Student: The target is a Roadblock/LAMTOR2 domain-containing protein from the Asgard group: MSLSGQQIEEMLREFESNTEGVLGCSIIYAKDALLLAESSQQFERLVIQWLSEKMLSLAKESLQQLMKEYTLMSVTIEEKDHFVYLRPIGEEYYAVIITTKEENRGLLEHNIKRLLQRLTPMMVT

The starting nanobody, numbered sequentially like the target, is: EVQLVESGGGVVQPGGSLRLSCVASRIISNKTPIAWYRQTPGNQRDWLATILRQGVTFYADSVKGRFTVSRDNAKNTVYLQMNSLRPEDTALYYCRDLRRDYWGQGTLVTVSS

This is the structural model for those sequences.
Amino acid sequence: MSLSGQQIEEMLREFESNTEGVLGCSIIYAKDALLLAESSQQFERLVIQWLSEKMLSLAKESLQQLMKEYTLMSVTIEEKDHFVYLRPIGEEYYAVIITTKEENRGLLEHNIKRLLQRLTPMMVT
Amino acid sequence: EVQLVESGGGVVQPGGSLRLSCVASRIISNKTPIAWYRQTPGNQRDWLATILRQGVTFYADSVKGRFTVSRDNAKNTVYLQMNSLRPEDTALYYCRDLRRDYWGQGTLVTVSS
Repeated sequence: MSLSGQQIEEMLREFESNTEGVLGCSIIYAKDALLLAESSQQFERLVIQWLSEKMLSLAKESLQQLMKEYTLMSVTIEEKDHFVYLRPIGEEYYAVIITTKEENRGLLEHNIKRLLQRLTPMMVT
Repeated sequence: EVQLVESGGGVVQPGGSLRLSCVASRIISNKTPIAWYRQTPGNQRDWLATILRQGVTFYADSVKGRFTVSRDNAKNTVYLQMNSLRPEDTALYYCRDLRRDYWGQGTLVTVSS
């Protein structure tokens, strides 16, 4: 039995549990927003997939019109009480992170960066 | 053209087991993520499991603990081991090359008394 997928799922659960304000964290396949792993089932799979596809499509199409060359590093939606982040994991995956608005956004960003640093070598060779 | 071929489907009783195979062309699937899906009539294809090129696996909650995906790199083959089968597992099962978005033709699994 492969333990690395379970380790990744545990890392997502640990991230959600130990980072104040995180409501959910998922990993998607970039090409079609297929949801591969999630920290919890607080959000419906189909909603996360649809949201991710739309956010990525809009961001990429917009950048293609504005820039000759680009590297997409993040997409963020902010509403009154929440953030939704998409962050790349290598070239083929994204992390989708849904949060409340916490006073220490720097700590949130630090913890996101640490998560991505741990995930990338496990998912990308 | 079809570059993935599923096999191993058949009729099995509840509680039984089957192993499905997905054979890929030598170049396309050797190091590509492969996913398994299933489909019942009138419904969309449901994702079941994915195996990444380095052997990392993910599973849908509905099959976690019962299904195991694995890969034989020498044969360019991905397997889906299905245990503790239930009538609701009756479906047409597909493998998919996620990078190239290729699908096989499907193999039928029927779980009935």

Tutor: Every structure and outcome we discuss is a computed prediction, plausible but untested by experiment.

Student: The first candidate is L98→P in the binder's CDR3, where leucine packs against the target's Y29 and L34. What is the verdict?

Tutor: Very unfavourable; predicted binding drops sharply, and no reliable pose emerges. Proline restricts the backbone and lacks an amide hydrogen, so it may distort the loop as well as shorten a hydrophobic contact.

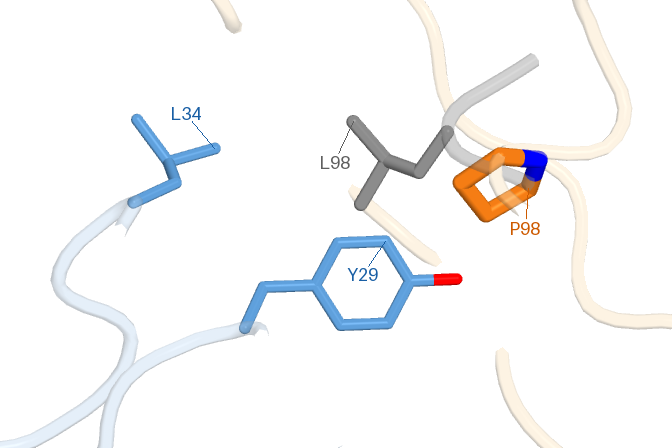
L98→P beside the target's Y29 and L34, with the old side chain gray, the new one orange and target residues blue. The close-ups each come from a single predicted structure, whose polar contacts are dashed; a bond that most other predictions lack is treated as absent in the text.

Student: Next is L52→Y/Q54→V in CDR2. L52 rests on the target's Y93, while Q54 lies against its M123 and hydrogen bonds to the backbone of M122 and M123. Better, worse or the same?

Tutor: Much worse, by prediction, with no dependable placement of the binder. Tyrosine may be too bulky, and valine's side chain cannot hydrogen bond, but either edit could be responsible.

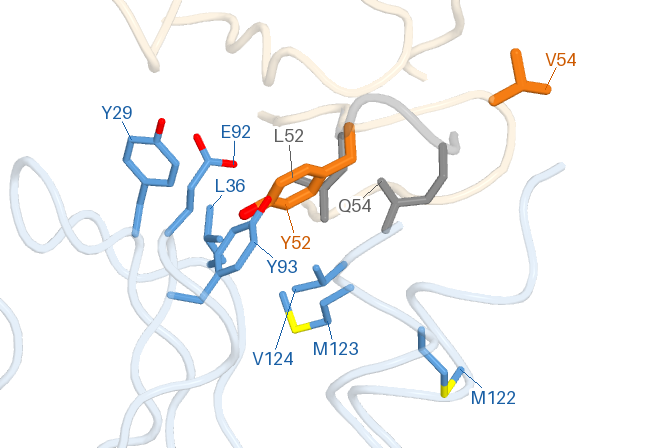
L52→Y/Q54→V overlaid on the earlier pose, near the target's Y93, M122 and M123.

Student: Would T57→I/L98→M disrupt binding? T57, in CDR2, only grazes the target's S2 and G5, and L98 sits on its Y29 and L34.

Tutor: No, predicted binding improves, making this the best design so far. I57 just brushes G5, and M98 keeps the leucine's partners. Flexible methionine may fit them better, or isoleucine may favour an extended CDR2 backbone; the contacts don't decide it.

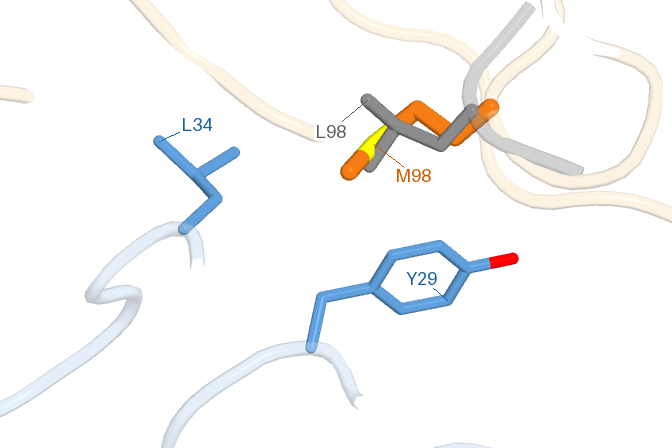
L98→M with the target's Y29 and L34.

Student: With V56→K/Y59→F in CDR2, is binding tightened or loosened? V56 touches the target's S4, and Y59 has no lasting contact.

Tutor: Greatly loosened, the prediction suggests, and the pose becomes uncertain. A long, charged lysine may fit poorly beside the target's N-terminus, though losing the tyrosine hydroxyl could also matter.

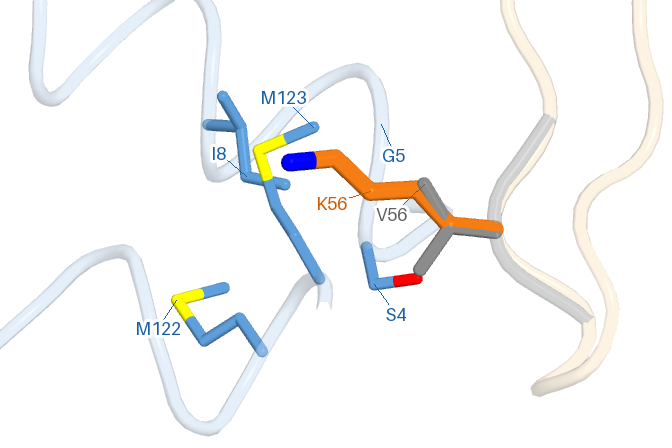
V56→K overlaid on the earlier pose, near the target's S4, G5 and I8.

Student: What is your verdict on Q54→K? In the best design so far, this glutamine only skims the target's T125.

Tutor: Neutral; predicted binding is about flat, so the edit is not kept. K54 hydrogen bonds to the backbone of the target's P121 and lies along M123, V124 and T125. The binder's R53 gains a salt bridge to the target's E92, but the binder's F58 loses the target's M123. These shifts may cancel out.

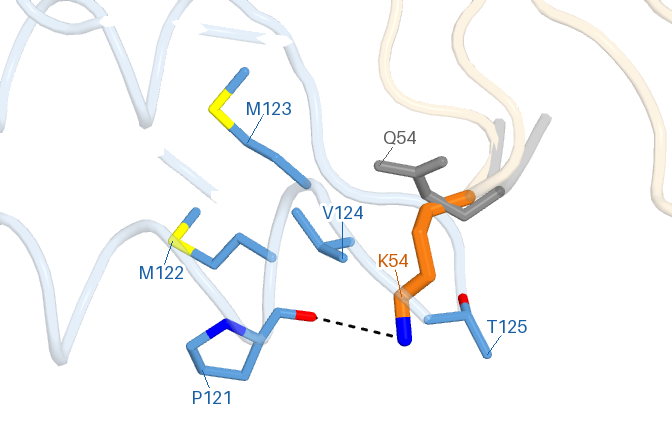
Q54→K beside the target's C-terminal residues P121 to T125.

Student: In CDR3, R99 forms a salt bridge with the target's E92, and its backbone hydrogen bonds to the target's Y29 and K31. Is R99→L better, worse or the same?

Tutor: Far worse, as modelled. The backbone bond to K31 survives, but the bond to Y29 and the salt bridge go. Leucine has no charge to offer the glutamate, which probably explains much of the loss.

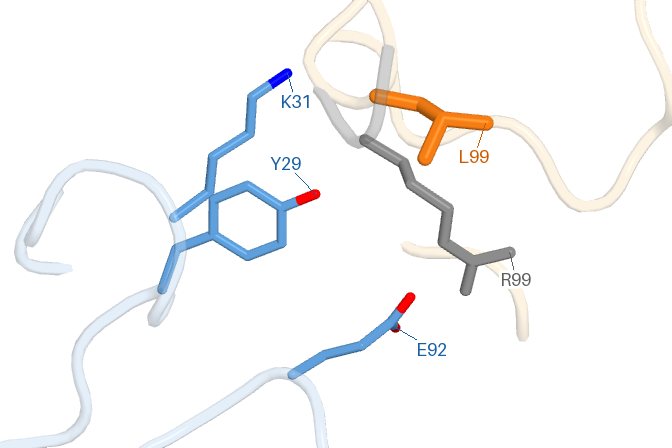
R99→L with the target's Y29, K31 and E92.

Student: Would R53→N in CDR2 disrupt binding? The arginine leans on the target's last residue, T125.

Tutor: No, it is predicted to enhance binding, and this becomes the best design so far. N53 has no steady partner on the target, so the contacts don't explain the gain. Perhaps asparagine suits the shape of the CDR2 turn.

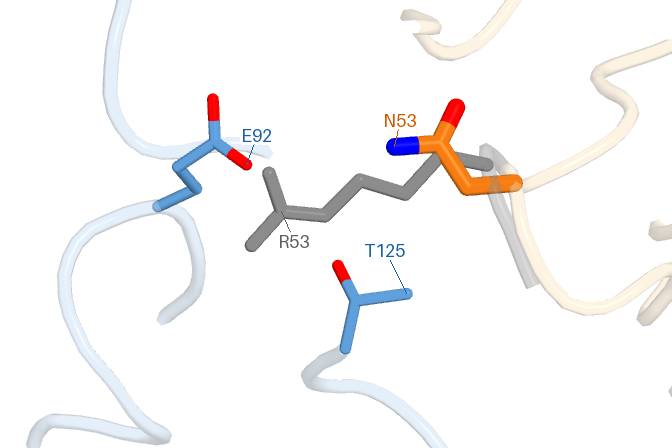
R53→N near the target's E92 and T125.

Student: Now I57→F/F58→I. I57 shares a backbone hydrogen bond with the target's G5, and F58, also in CDR2, nestles among its G5, I8, L36, A37 and M123. Tightened or loosened?

Tutor: Loosened a great deal, by the look of the prediction, which finds no convincing pose. Branched isoleucine probably cannot fill the hydrophobic pocket as a flat ring does, though the added bulk at 57 may contribute.

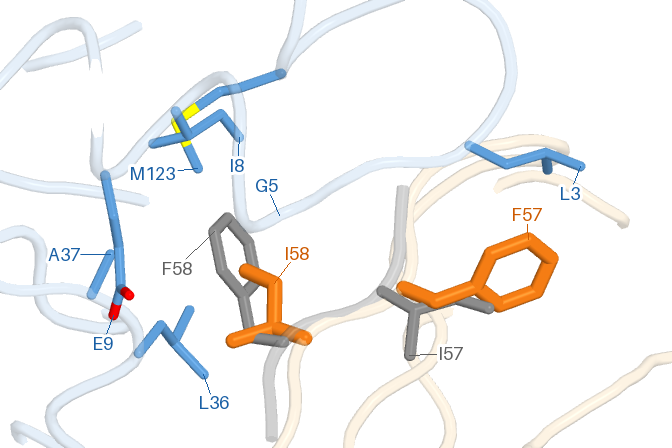
I57→F/F58→I with the target's G5, I8, L36, A37 and M123.

Student: What verdict would you give I57→N/R99→L? I57 has that backbone bond to the target's G5, while R99 bonds to its K31 and pairs with its E92.

Tutor: Strongly unfavourable; computed binding falls. N57 keeps the G5 bond and L99's backbone bonds to Y29 and K31, but the salt bridge is gone, and the binder's framework W47 loses the target's R45. R99→L was very costly alone, so we learn little about asparagine.

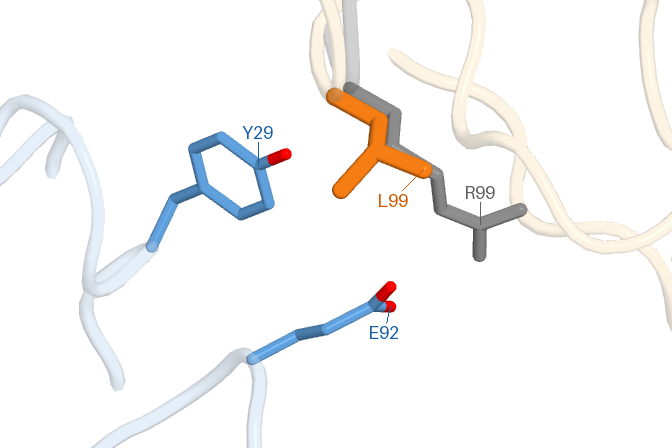
R99→L near the target's Y29 and E92.

Student: Is R96→Y/R99→F better, worse or the same? These CDR3 arginines form salt bridges with the target's D32 and E92, respectively.

Tutor: Much worse in the prediction. Y96 finds no stable contact, and F99 retains only the backbone bond to the target's K31. Aromatic rings seem poor substitutes for positive charges facing these acidic loop residues.

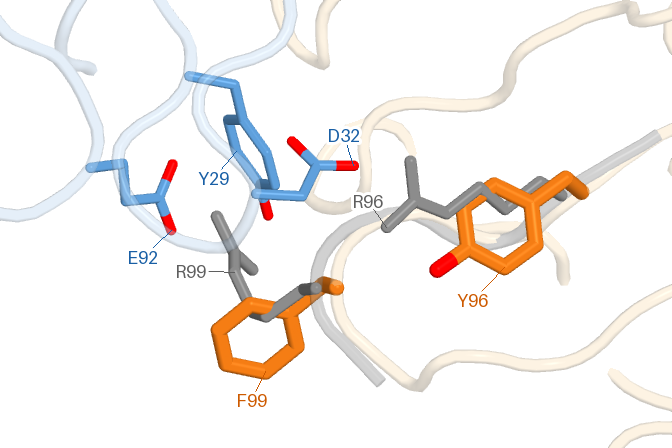
R96→Y/R99→F with the target's Y29, D32 and E92.

Student: Would R99→A disrupt binding? Again the arginine's partners are the target's K31 and E92.

Tutor: Yes, predicted binding is weakened, though less severely than with leucine. A99's backbone bonds to the target's Y29 and K31, but nothing pairs with E92. Since small and large neutral side chains both fall short, the missing charge is the likely common cause.

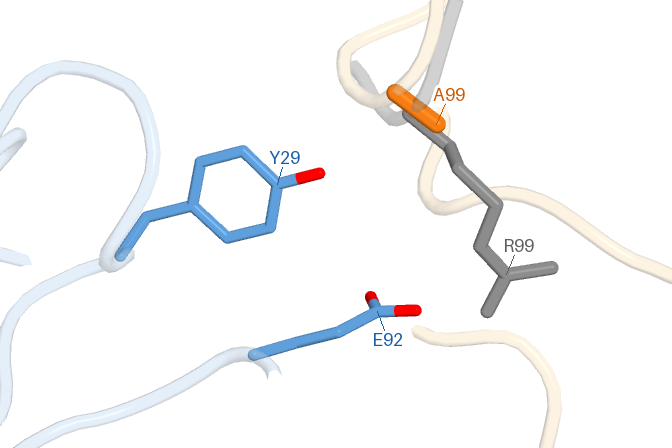
R99→A near the target's Y29 and E92.

Student: With F58→Y, is binding tightened or loosened? The phenylalanine occupies the pocket formed by the target's G5, I8, L36, A37 and M123.

Tutor: Markedly loosened, it appears, with no trustworthy pose predicted. Tyrosine adds only a hydroxyl, but a snug, nonpolar pocket may offer it neither room nor a hydrogen-bond partner.

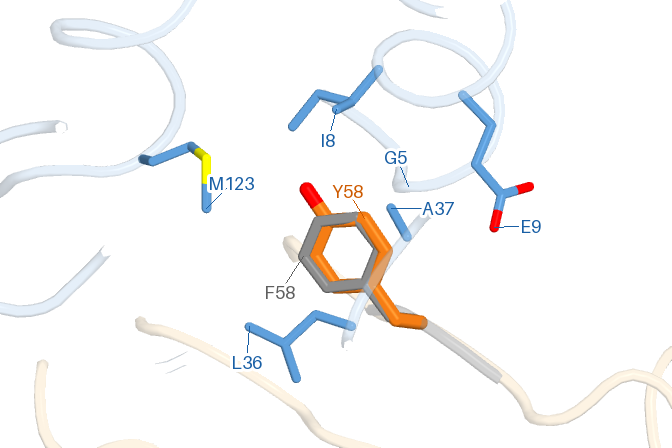
F58→Y overlaid on the earlier pose, among the target's G5, I8, L36, A37 and M123.

Student: What about L52→T/Q54→K/R100→D? L52 touches the target's Y93 and M123. Q54 now rests on M123 and bonds to the backbone of M122 and M123. R100, in CDR3, grazes the target's K31. Your verdict?

Tutor: Favourable; predicted binding rises, and this is now the best design so far. T52 keeps Y93, and D100 still only brushes K31. K54 hydrogen bonds to the backbone of the target's P121 and V124 and lies along M122, V124 and T125. Lysine may suit the exposed carbonyls at this helix end, and aspartate removes a like charge near K31. But Q54→K alone was neutral in an earlier design, so no single edit earns the credit.

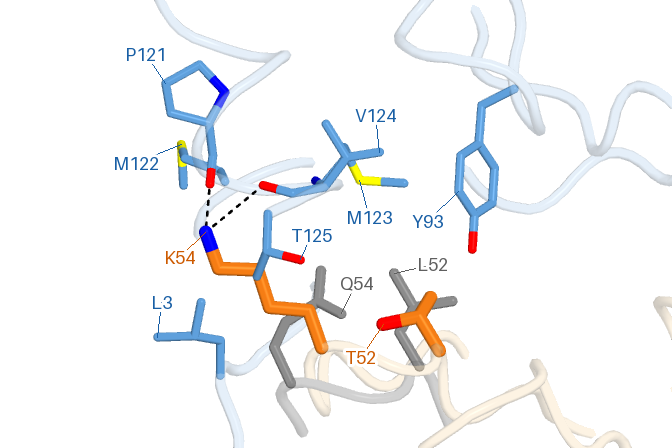
L52→T/Q54→K with the target's Y93 and P121 to T125.

Student: N53 makes only glancing contact with the target's E92 and M123. Is N53→K better, worse or the same?

Tutor: About the same, as computed, so asparagine stays. K53 packs against E92 and forms a salt bridge with it, while the binder's R99 loses its own. The glutamate seems simply to change partners.

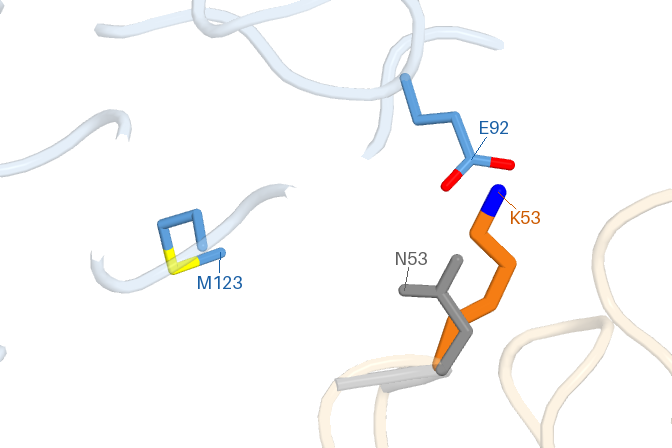
N53→K near the target's E92 and M123.

Student: Would G55→H/F58→W/R96→D disrupt binding? G55, in CDR2, shares a backbone hydrogen bond with the target's L3, F58 fills the pocket, and R96 pairs with the target's D32.

Tutor: Yes, severely, according to the prediction, and no credible pose remains. Histidine may strain a turn suited to glycine, tryptophan may overfill the pocket, and aspartate would repel D32. Their effects can't be separated.

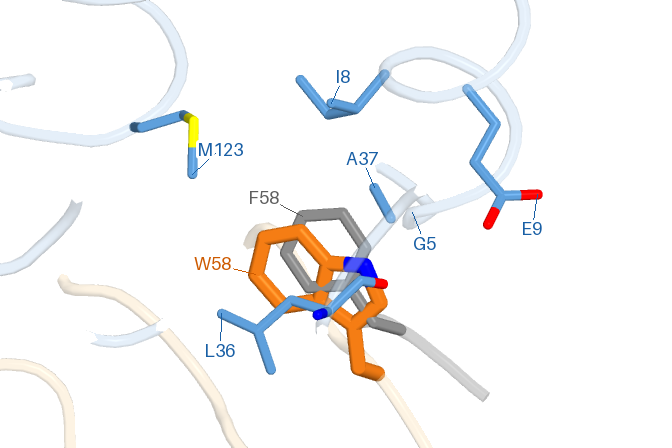
F58→W among the target's G5, I8, L36, A37 and M123.

Student: Next is T50→L/N53→R/R96→Y. T50, in CDR2, packs against the target's L36, N53 skims its E92 and M123, and R96 pairs with its D32. Tightened or loosened?

Tutor: Loosened, going by the prediction. L50 still meets L36 and R53 forms a salt bridge with E92, but Y96 has no steady partner. The binder's M98 and D101 gain a backbone bond and a salt bridge, respectively, to the target's K31, while its W47 and T52 lose the target's R45 and Y93. Those losses and the broken D32 pairing may outweigh the gains.

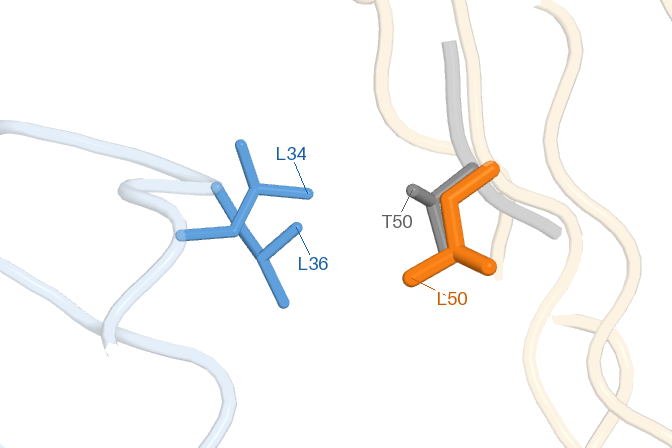
T50→L with the target's L34 and L36.

Student: What verdict would you give F58→M/D101→R? F58 sits in its pocket, and D101, in CDR3, is only marginally in touch with the target's K31.

Tutor: Very unfavourable; predicted binding drops steeply, with no settled pose. Methionine is hydrophobic but lacks the ring's rigid face, and arginine brings positive charge near K31. Either could be costly.

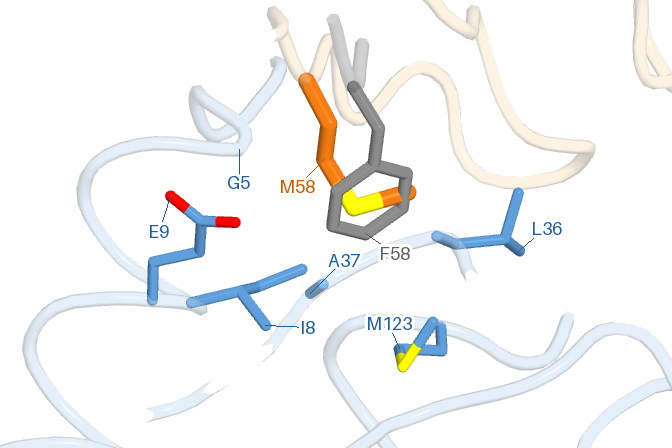
F58→M among the target's G5, I8, L36, A37 and M123.

Student: F58→Y comes up again, now in the design carrying T52, K54 and D100. F58 has the same pocket contacts as before. Better, worse or the same?

Tutor: Worse by prediction, though less drastically this time. Y58 keeps the target's I8, L36 and A37 but loses G5 and M123. The binder's K54 picks up M123, and its T52 loses the target's Y93. The hydroxyl probably keeps the ring from seating fully.

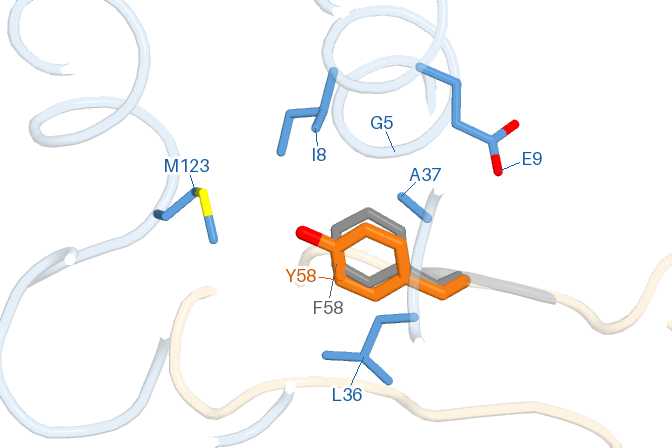
F58→Y among the target's G5, I8, L36, A37 and M123.

Student: Would G55→A/F58→D disrupt binding? G55 has its backbone bond to the target's L3, and F58 is in the pocket.

Tutor: Yes, predicted binding suffers badly, and the binder has no reliable placement. Burying a small, charged aspartate among hydrophobic residues is probably expensive, and alanine may also strain the turn.

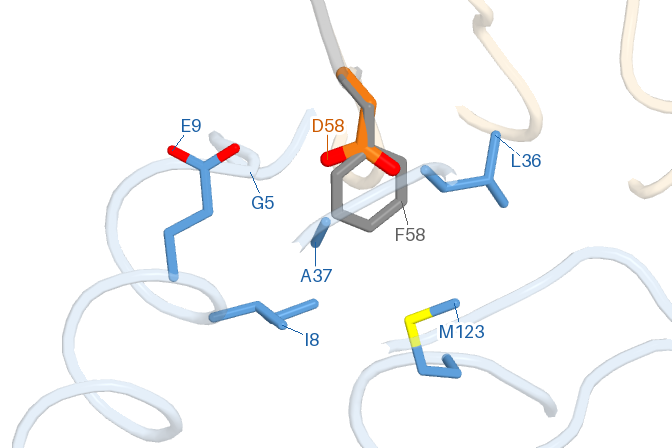
G55→A/F58→D overlaid on the earlier pose, showing position 58 among the target's G5, I8, L36, A37 and M123.

Student: Which design is best overall?

Tutor: The one carrying L52→T/R53→N/Q54→K/T57→I/L98→M/R100→D. It is predicted to bind far better than the start, with a confidently modelled interface.

Its sequence is: EVQLVESGGGVVQPGGSLRLSCVASRIISNKTPIAWYRQTPGNQRDWLATITNKGVIFYADSVKGRFTVSRDNAKNTVYLQMNSLRPEDTALYYCRDMRDDYWGQGTLVTVSS

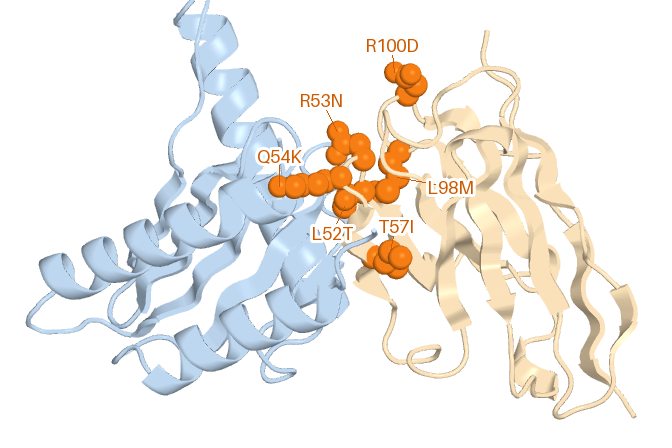
The final complex, with the target pale blue, the binder pale orange and the side chains that differ from the start as orange spheres.

Student: So what does this target want from a binder?

Tutor: The predictions favour phenylalanine at binder position 58, in the pocket of the target's G5, I8, L36, A37 and M123. Even tyrosine falls short there. Beside it, the backbones of the binder's G55 and I57 bond to the target's N-terminal L3 and G5, and K54 reaches the backbone at its C-terminus, although the lysine helped only in combination with other edits.

They also favour positive charges facing the target's D32 and E92, supplied by the binder's R96 and R99, and a hydrophobic side chain such as methionine at 98 against the target's Y29 and L34. The binder's W47 and T50 cover the target's L36, and its K64 pairs with the target's E9, though these binder residues were never varied alone. Binder position 53 needs no strong contact, and asparagine serves well.

The predictions argue against replacing F58, neutralising R99 or putting proline at 98. Replacing G55 or R96, or placing tyrosine at 52 or lysine at 56, also looks risky, but that evidence comes only from combined edits.